Scientist: The target is the DUF2007 domain-containing protein from Christensenella: MIPCRRQEILKTPSVQKFSEVKNFLASKQILCDYSIDYRCHTGKCGEMRHLYVRDADYTRACEALRVILGAG

The starting nanobody, numbered sequentially along its chain, is: QVQLVESGGGLVQAGDSLRLSCAASGRTNIDGPVGWFRQALGKEREFVAVINLFLGNTYYTDSVKGRFTISRDNAKNTVYLQMNSLKPEDTAVYYCARIDAVLDDNPEEEDSYDYWGQGTQVTVSS

This is the structural model for those sequences.
Amino acid sequence: MIPCRRQEILKTPSVQKFSEVKNFLASKQILCDYSIDYRCHTGKCGEMRHLYVRDADYTRACEALRVILGAG
Amino acid sequence: QVQLVESGGGLVQAGDSLRLSCAASGRTNIDGPVGWFRQALGKEREFVAVINLFLGNTYYTDSVKGRFTISRDNAKNTVYLQMNSLKPEDTAVYYCARIDAVLDDNPEEEDSYDYWGQGTQVTVSS
């Protein structure tokens, strides 16, 4: 069985921005997956959050992102 | 898998112009940030400019504002860096890079970038 492909739509160190985008996509019934990388940059370490949608949802997700960006 | 190839570098005189190209190949179905970085001999690699192919917005480091312009072709497979009024301090290896995401808060941070080109040398003689 071939696993479903996914597309990354947001990469952010901000927990607040991550949650806002994830919650907005969820309100549009777009299922999200995520991962967290740990990175050190110039002696400063932190988490980088990656938000994904399924390929089938990519177009709907992008349309929803334009609404968020237009509102802000 | 995305491959990035820079071109257009060379040796020029101060005050001259150059246009760098960054061609992408492979699976580039995400419209997101594409940036230019540069590294002068003995220095850390530094951010130059970024365009977000999804948003169309651009952002520049202060030292190049008004002199450099980042743009894209209609097919969105090539990103350009037009460099005008070149100075000897612009001498560096220029790299293009791509973030494999639609949005990224920190496109000026090199750690945000997933794919890098091999670089093209720009040398500006006085």

Colleague: Every structure here, and every gain, loss or tie in binding, is computed rather than measured.

Scientist: Is L to W at position 55, in the binder's CDR2, likely to make it stickier toward the target?

Colleague: No, likely less sticky. L55 rests against target L69, while the tryptophan design has no reliable bound arrangement. The large ring may not fit there. The starting design remains the baseline.

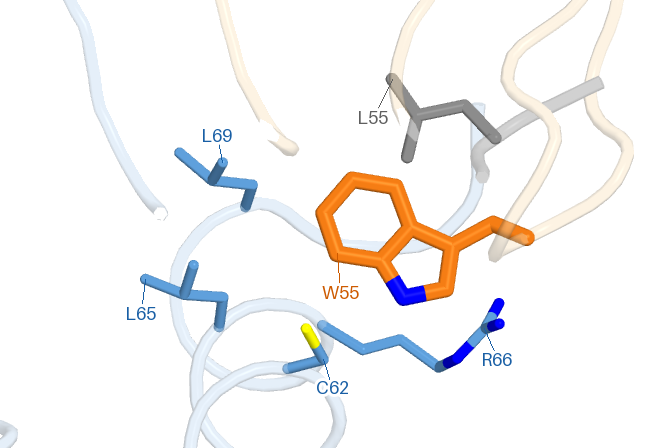
L to W at position 55 near target C62, L65, R66 and L69, with the old side chain gray, the new one orange and target residues blue. The close-ups each come from a single predicted structure, whose polar contacts are dashed; the text counts only contacts that most of the models share.

Scientist: Does binding get worse or better with V to S at position 102, in CDR3?

Colleague: Worse, most likely, so valine stays. V102 pairs its backbone with target strand residues E8 and I9 and nestles against I9, Y58 and L65. With serine, the binder cannot be placed confidently. A small polar group probably suits that hydrophobic patch poorly.

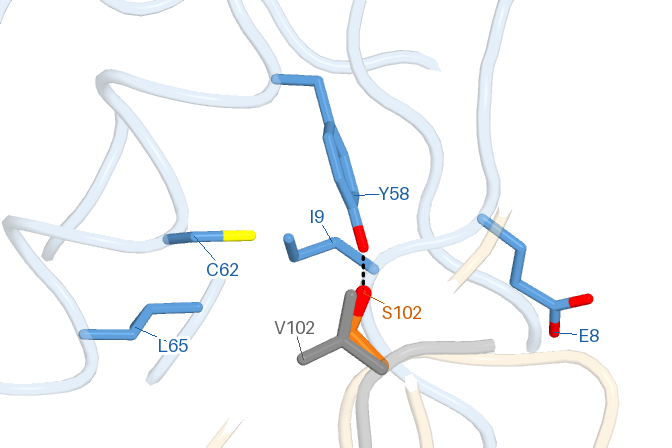
V to S at position 102, with target E8, I9, Y58 and L65.

Scientist: Is I to T at position 99, in CDR3, favourable or unfavourable for binding?

Colleague: Neither; it is predicted to be neutral. Threonine replaces packing against target K11 with a hydrogen bond, but binder I30 and V102 lose contacts, perhaps cancelling any benefit. The baseline holds.

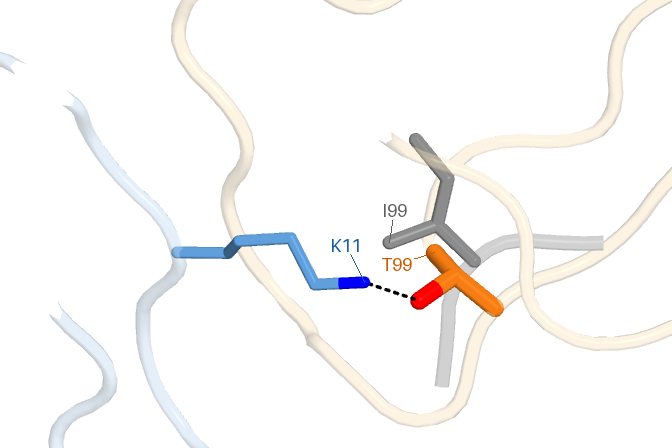
I to T at position 99, with target K11.

Scientist: Does I to V at position 30, in CDR1, improve complementarity?

Colleague: No, predicted binding is about unchanged, and isoleucine stays. I30 leans on target Q7, whereas the shorter valine only grazes Q7 and Y58. That packing seems to matter little.

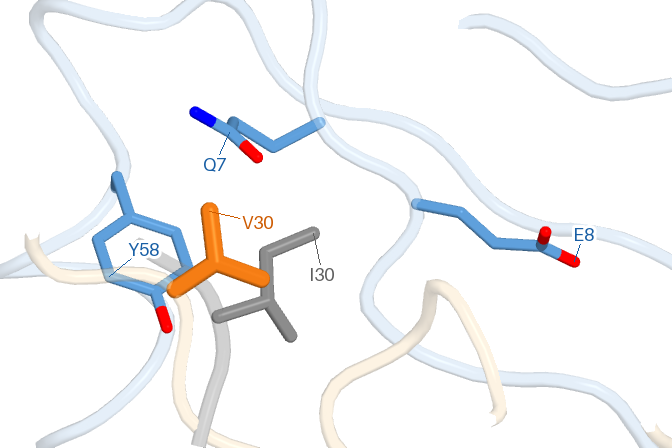
I to V at position 30, with target Q7, E8 and Y58.

Scientist: Is A to K at position 101, in CDR3, an upgrade or a downgrade?

Colleague: A predicted downgrade, so it is dropped. A101 lies against target E8 and K11, and lysine leaves the complex uncertain. Despite the nearby glutamate, a long positive side chain may be crowded or repelled by target K11.

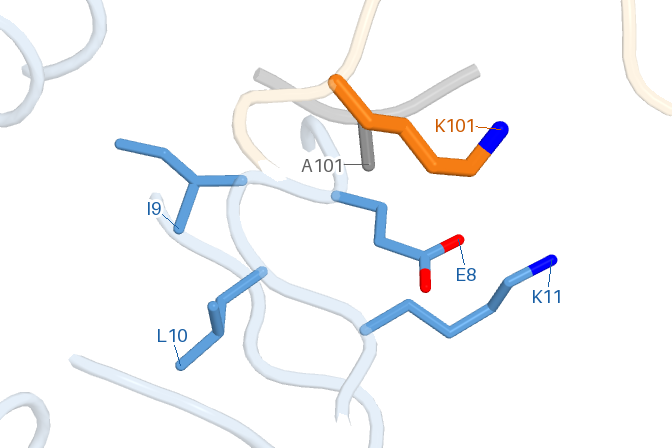
A to K at position 101, with target E8, I9, L10 and K11.

Scientist: Up, down or flat: how does D to N at position 31, in CDR1, affect binding?

Colleague: Up, by prediction. D31 hardly reaches target Y58, but N31 hydrogen-bonds to it. Binder N29 also gains packing and a hydrogen bond there, and binder D104 forms a salt bridge with target K11, though I30 leaves target Q7. The neutral amide may help the loop settle against the tyrosine. This becomes the baseline.

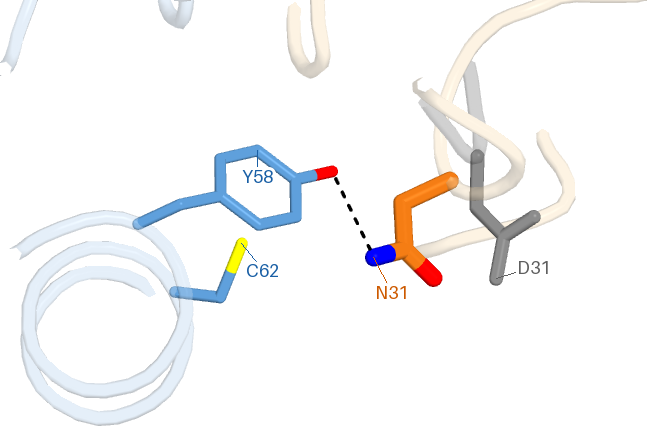
D to N at position 31, with target Y58 and C62.

Scientist: Is L to A at position 103, in CDR3, likely to make the binder stickier?

Colleague: No, likely less sticky. Alanine keeps the backbone hydrogen bonds to target I9 and K11 but loses leucine's packing against L10 and L65. Backbone pairing apparently needs hydrophobic bulk beside it, so leucine stays.

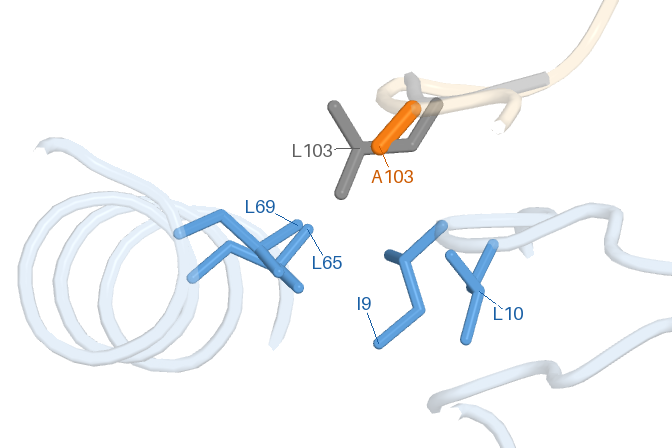
L to A at position 103, with target I9, L10, L65 and L69.

Scientist: Is binding worse or better with D to L at position 105 plus S to D at position 112, both in CDR3?

Colleague: Most likely neither. Leucine still touches target K17 but gives up the salt bridge to it, the backbone pairing with K11 and the contacts with T12 and P13. Binder position 112 keeps its backbone hydrogen bond to target K11. New packing by binder A101 and V102 may compensate. Neither mutation is kept.

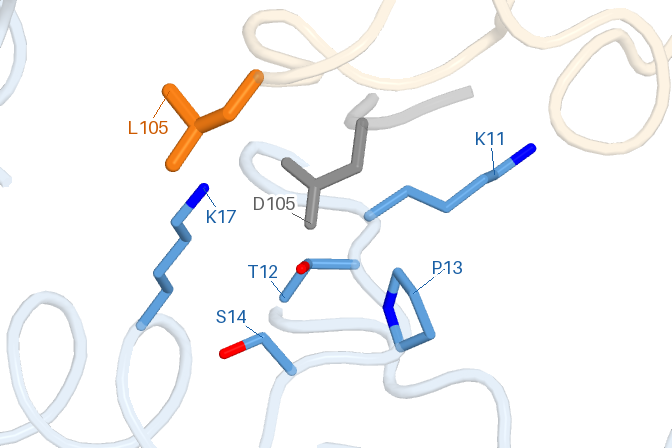
D to L at position 105, with target K11, T12, P13 and K17.

Scientist: State whether F to S at position 54, in CDR2, with D to R at position 111, in CDR3, is favourable or unfavourable.

Colleague: Strongly unfavourable in the predictions, and both are discarded. F54 covers target helix residues C62, L65 and R66, while D111 hydrogen-bonds to target R39 and H41. No dependable complex emerges after the mutations. Lost hydrophobic cover or repulsion from target R39 could each be responsible.

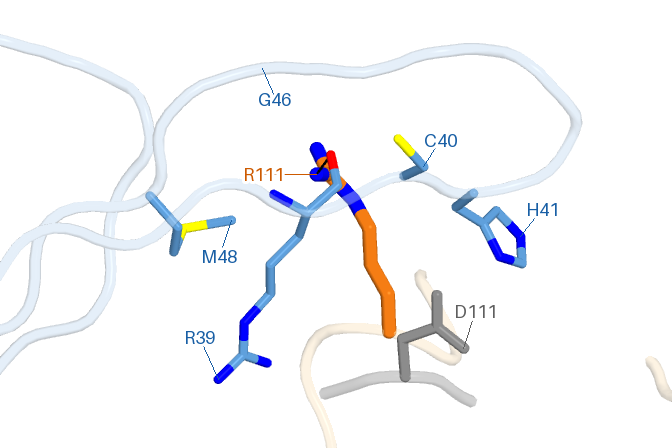
D to R at position 111, with target R39, C40 and H41.

Scientist: Does N to I at position 29, in CDR1, with D to L at position 105 improve complementarity?

Colleague: No, predicted binding worsens, so the baseline stands. I29 merely brushes target Y58, and the hydrogen bonds from binder positions 29 and 31 disappear. L105 touches target T12 and K17 without aspartate's polar bonds. Since L105 is tolerated in the earlier pair, I suspect position 29, but neither mutation is isolated.

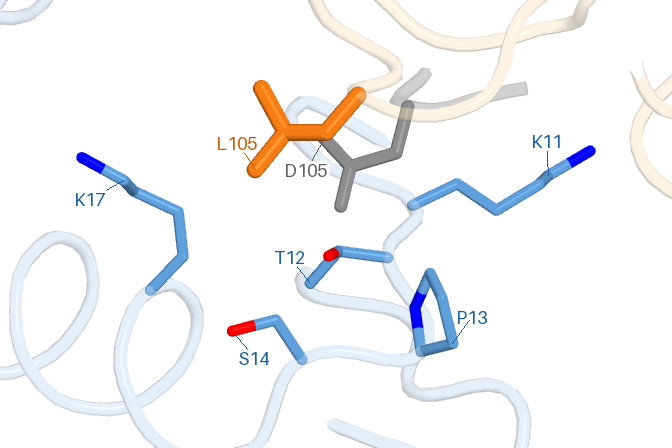
D to L at position 105, with target K11, T12, P13 and K17.

Scientist: Is D to Q at position 111 an upgrade or a downgrade?

Colleague: Neither; a predicted sideways move, which is not adopted. Glutamine keeps the hydrogen bond to target H41 and adds packing there, but the backbone hydrogen bond with target R39 goes. Negative charge seems dispensable here.

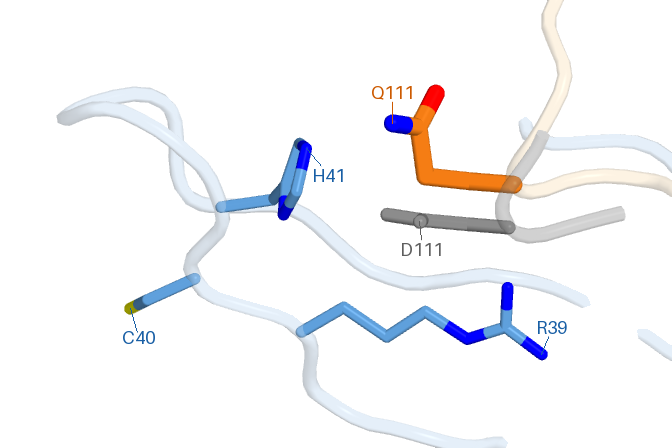
D to Q at position 111, with target R39, C40 and H41.

Scientist: Up, down or flat for L to I at position 55?

Colleague: Flat, as computed, so leucine remains. Both residues sit against target L69. Given the tryptophan result, a medium aliphatic side chain seems to suit this spot.

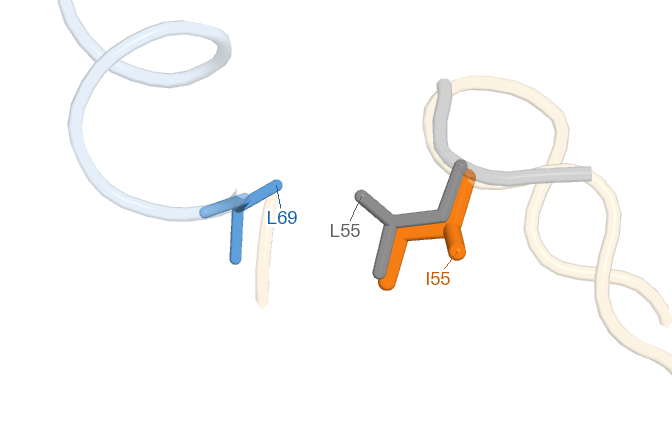
L to I at position 55, with target L69.

Scientist: Is D to A at position 104, in CDR3, likely to make the binder stickier?

Colleague: Yes, likely stickier, and it becomes the baseline. D104 has packing and a salt bridge with target K11, which alanine scarcely touches. That lysine now meets binder I99 instead of A101. The contacts do not explain the gain, though a salt bridge need not repay the cost of stripping water from its charges.

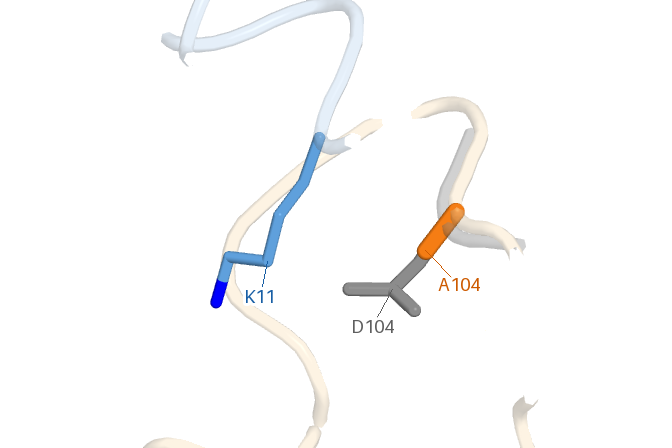
D to A at position 104, with target K11.

Scientist: Does binding get worse or better with T to A at position 28, in CDR1?

Colleague: Most likely neither. Both residues lack any lasting contact with the target, and threonine stays.

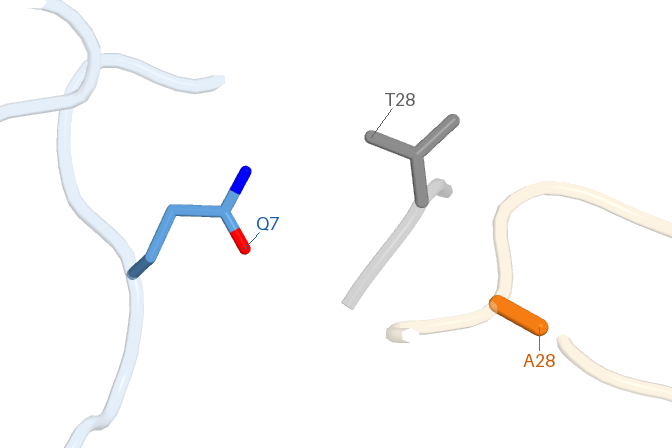
T to A at position 28, with target Q7.

Scientist: Is F to L at position 54 favourable or unfavourable?

Colleague: Favourable, the predictions say. Leucine loses target L65 but retains packing against C62 and R66 and the backbone hydrogen bond to R66. Binder R27 gains a salt bridge with target D55, N31 a backbone hydrogen bond with target Y58, and V102 contact with target C62. The smaller hydrophobe may let neighbouring loops seat better. This is the new baseline.

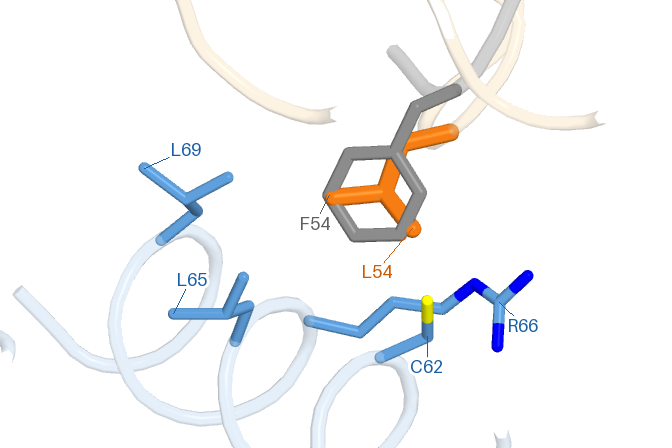
F to L at position 54, with target C62, L65, R66 and L69.

Scientist: Does L to Q at position 54, with D to E at position 114 in CDR3, improve complementarity?

Colleague: No, predicted binding worsens greatly. Q54 keeps the backbone hydrogen bond to target R66 but stops packing against it, while E114 preserves the salt bridge to target K11. Binder R27 loses its bridge to target D55, and N29 its hydrogen bonds to target E8 and Y58. Polarity at position 54 may be costly, but the longer glutamate could contribute. Both are dropped.

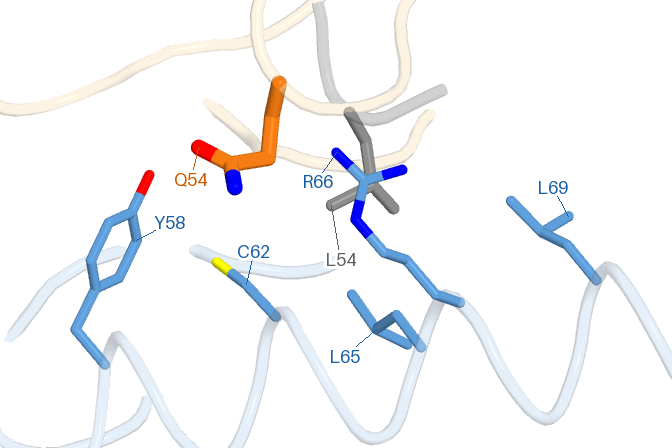
L to Q at position 54, with target Y58, C62, L65 and R66.

Scientist: Is L to F at position 54 with S to N at position 112 an upgrade or a downgrade?

Colleague: Neither; a sideways move is expected. Phenylalanine regains target L65, and N112 makes a backbone hydrogen bond with target K11, which S112 only skims in this baseline. Binder R27 loses its salt bridge. The mutations may offset each other, and neither is carried forward.

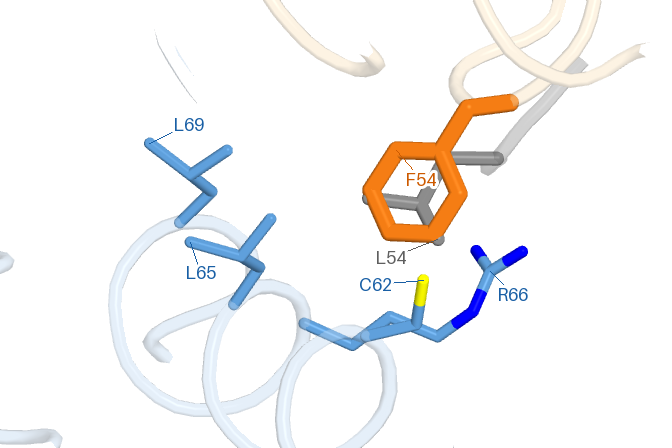
L to F at position 54, with target C62, L65, R66 and L69.

Scientist: Up, down or flat for N to S at position 57, in CDR2?

Colleague: Flat, by prediction. Neither side chain engages the target consistently, and the baseline is unchanged.

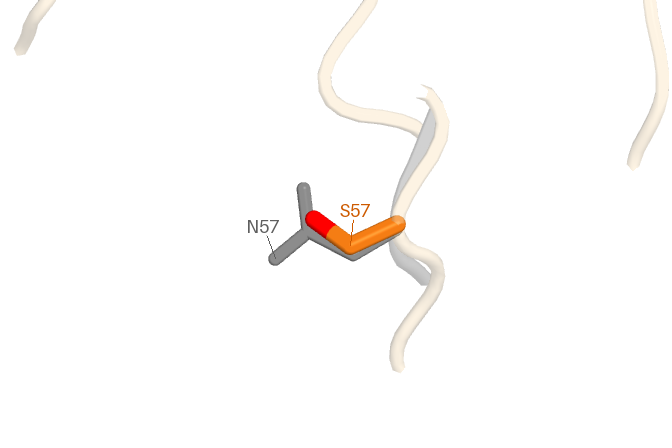
N to S at position 57, with no target residue near enough to draw.

Scientist: Are P to L at position 107 and E to P at position 108, together in CDR3, likely to make the binder stickier?

Colleague: Yes, likely stickier, and both are kept. Neither position steadily touches the target before or after, so contacts offer no explanation. Shifting the proline or removing the charge might favour the loop's bound shape.

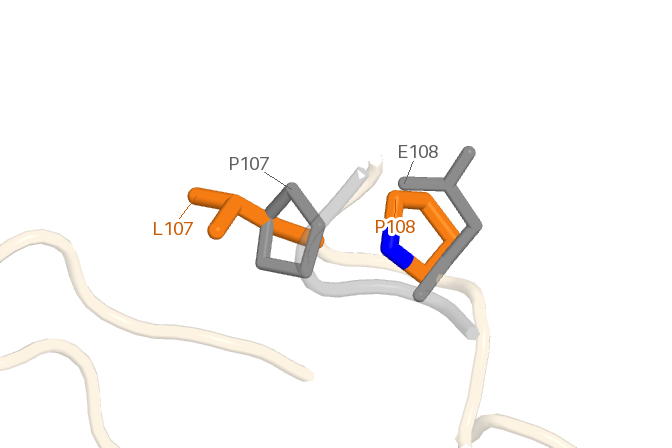
P to L at position 107 and E to P at position 108, with no target residue near enough to draw.

Scientist: Which design is best overall?

Colleague: That last one, carrying N31, L54, A104, L107 and P108. It is predicted to be far better than the start, with a confidently modelled interface: QVQLVESGGGLVQAGDSLRLSCAASGRTNINGPVGWFRQALGKEREFVAVINLLLGNTYYTDSVKGRFTISRDNAKNTVYLQMNSLKPEDTAVYYCARIDAVLADNLPEEDSYDYWGQGTQVTVSS

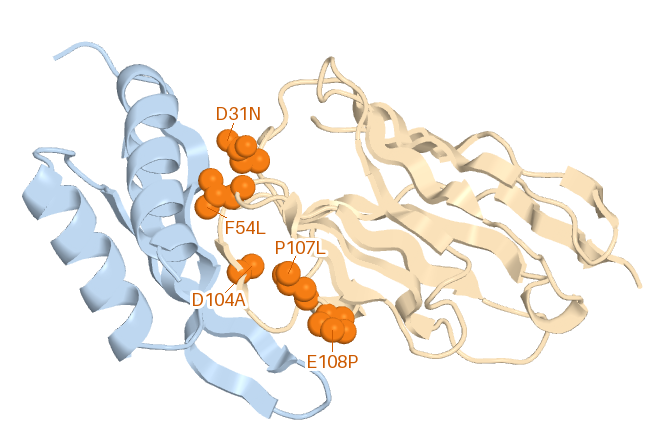
The final complex, with the target pale blue, the binder pale orange and side chains that differ from the start as orange spheres.

Scientist: What does this target want from a binder?

Colleague: The predictions favour a CDR3 backbone paired with the target strand from E8 to K11, with a small residue at binder position 101 and hydrophobic V102 and L103 reaching toward the helix. On that helix they favour leucine at binder position 54 and leucine or isoleucine at 55. Binder N29 and N31 supply amides that hydrogen-bond to target Y58.

Charge appears less decisive. Binder R27, D105 and D114 form salt bridges with target D55, K17 and K11, respectively, yet alanine is preferred to aspartate at binder position 104 and glutamine is tolerated at 111. Binder L107 and P108 are favoured as a pair.

The predictions argue against tryptophan at binder position 55, lysine at 101, serine at 102 and alanine at 103. Polar residues at 54, isoleucine at 29, arginine at 111 and glutamate at 114 also look risky, though that evidence comes only from paired mutations.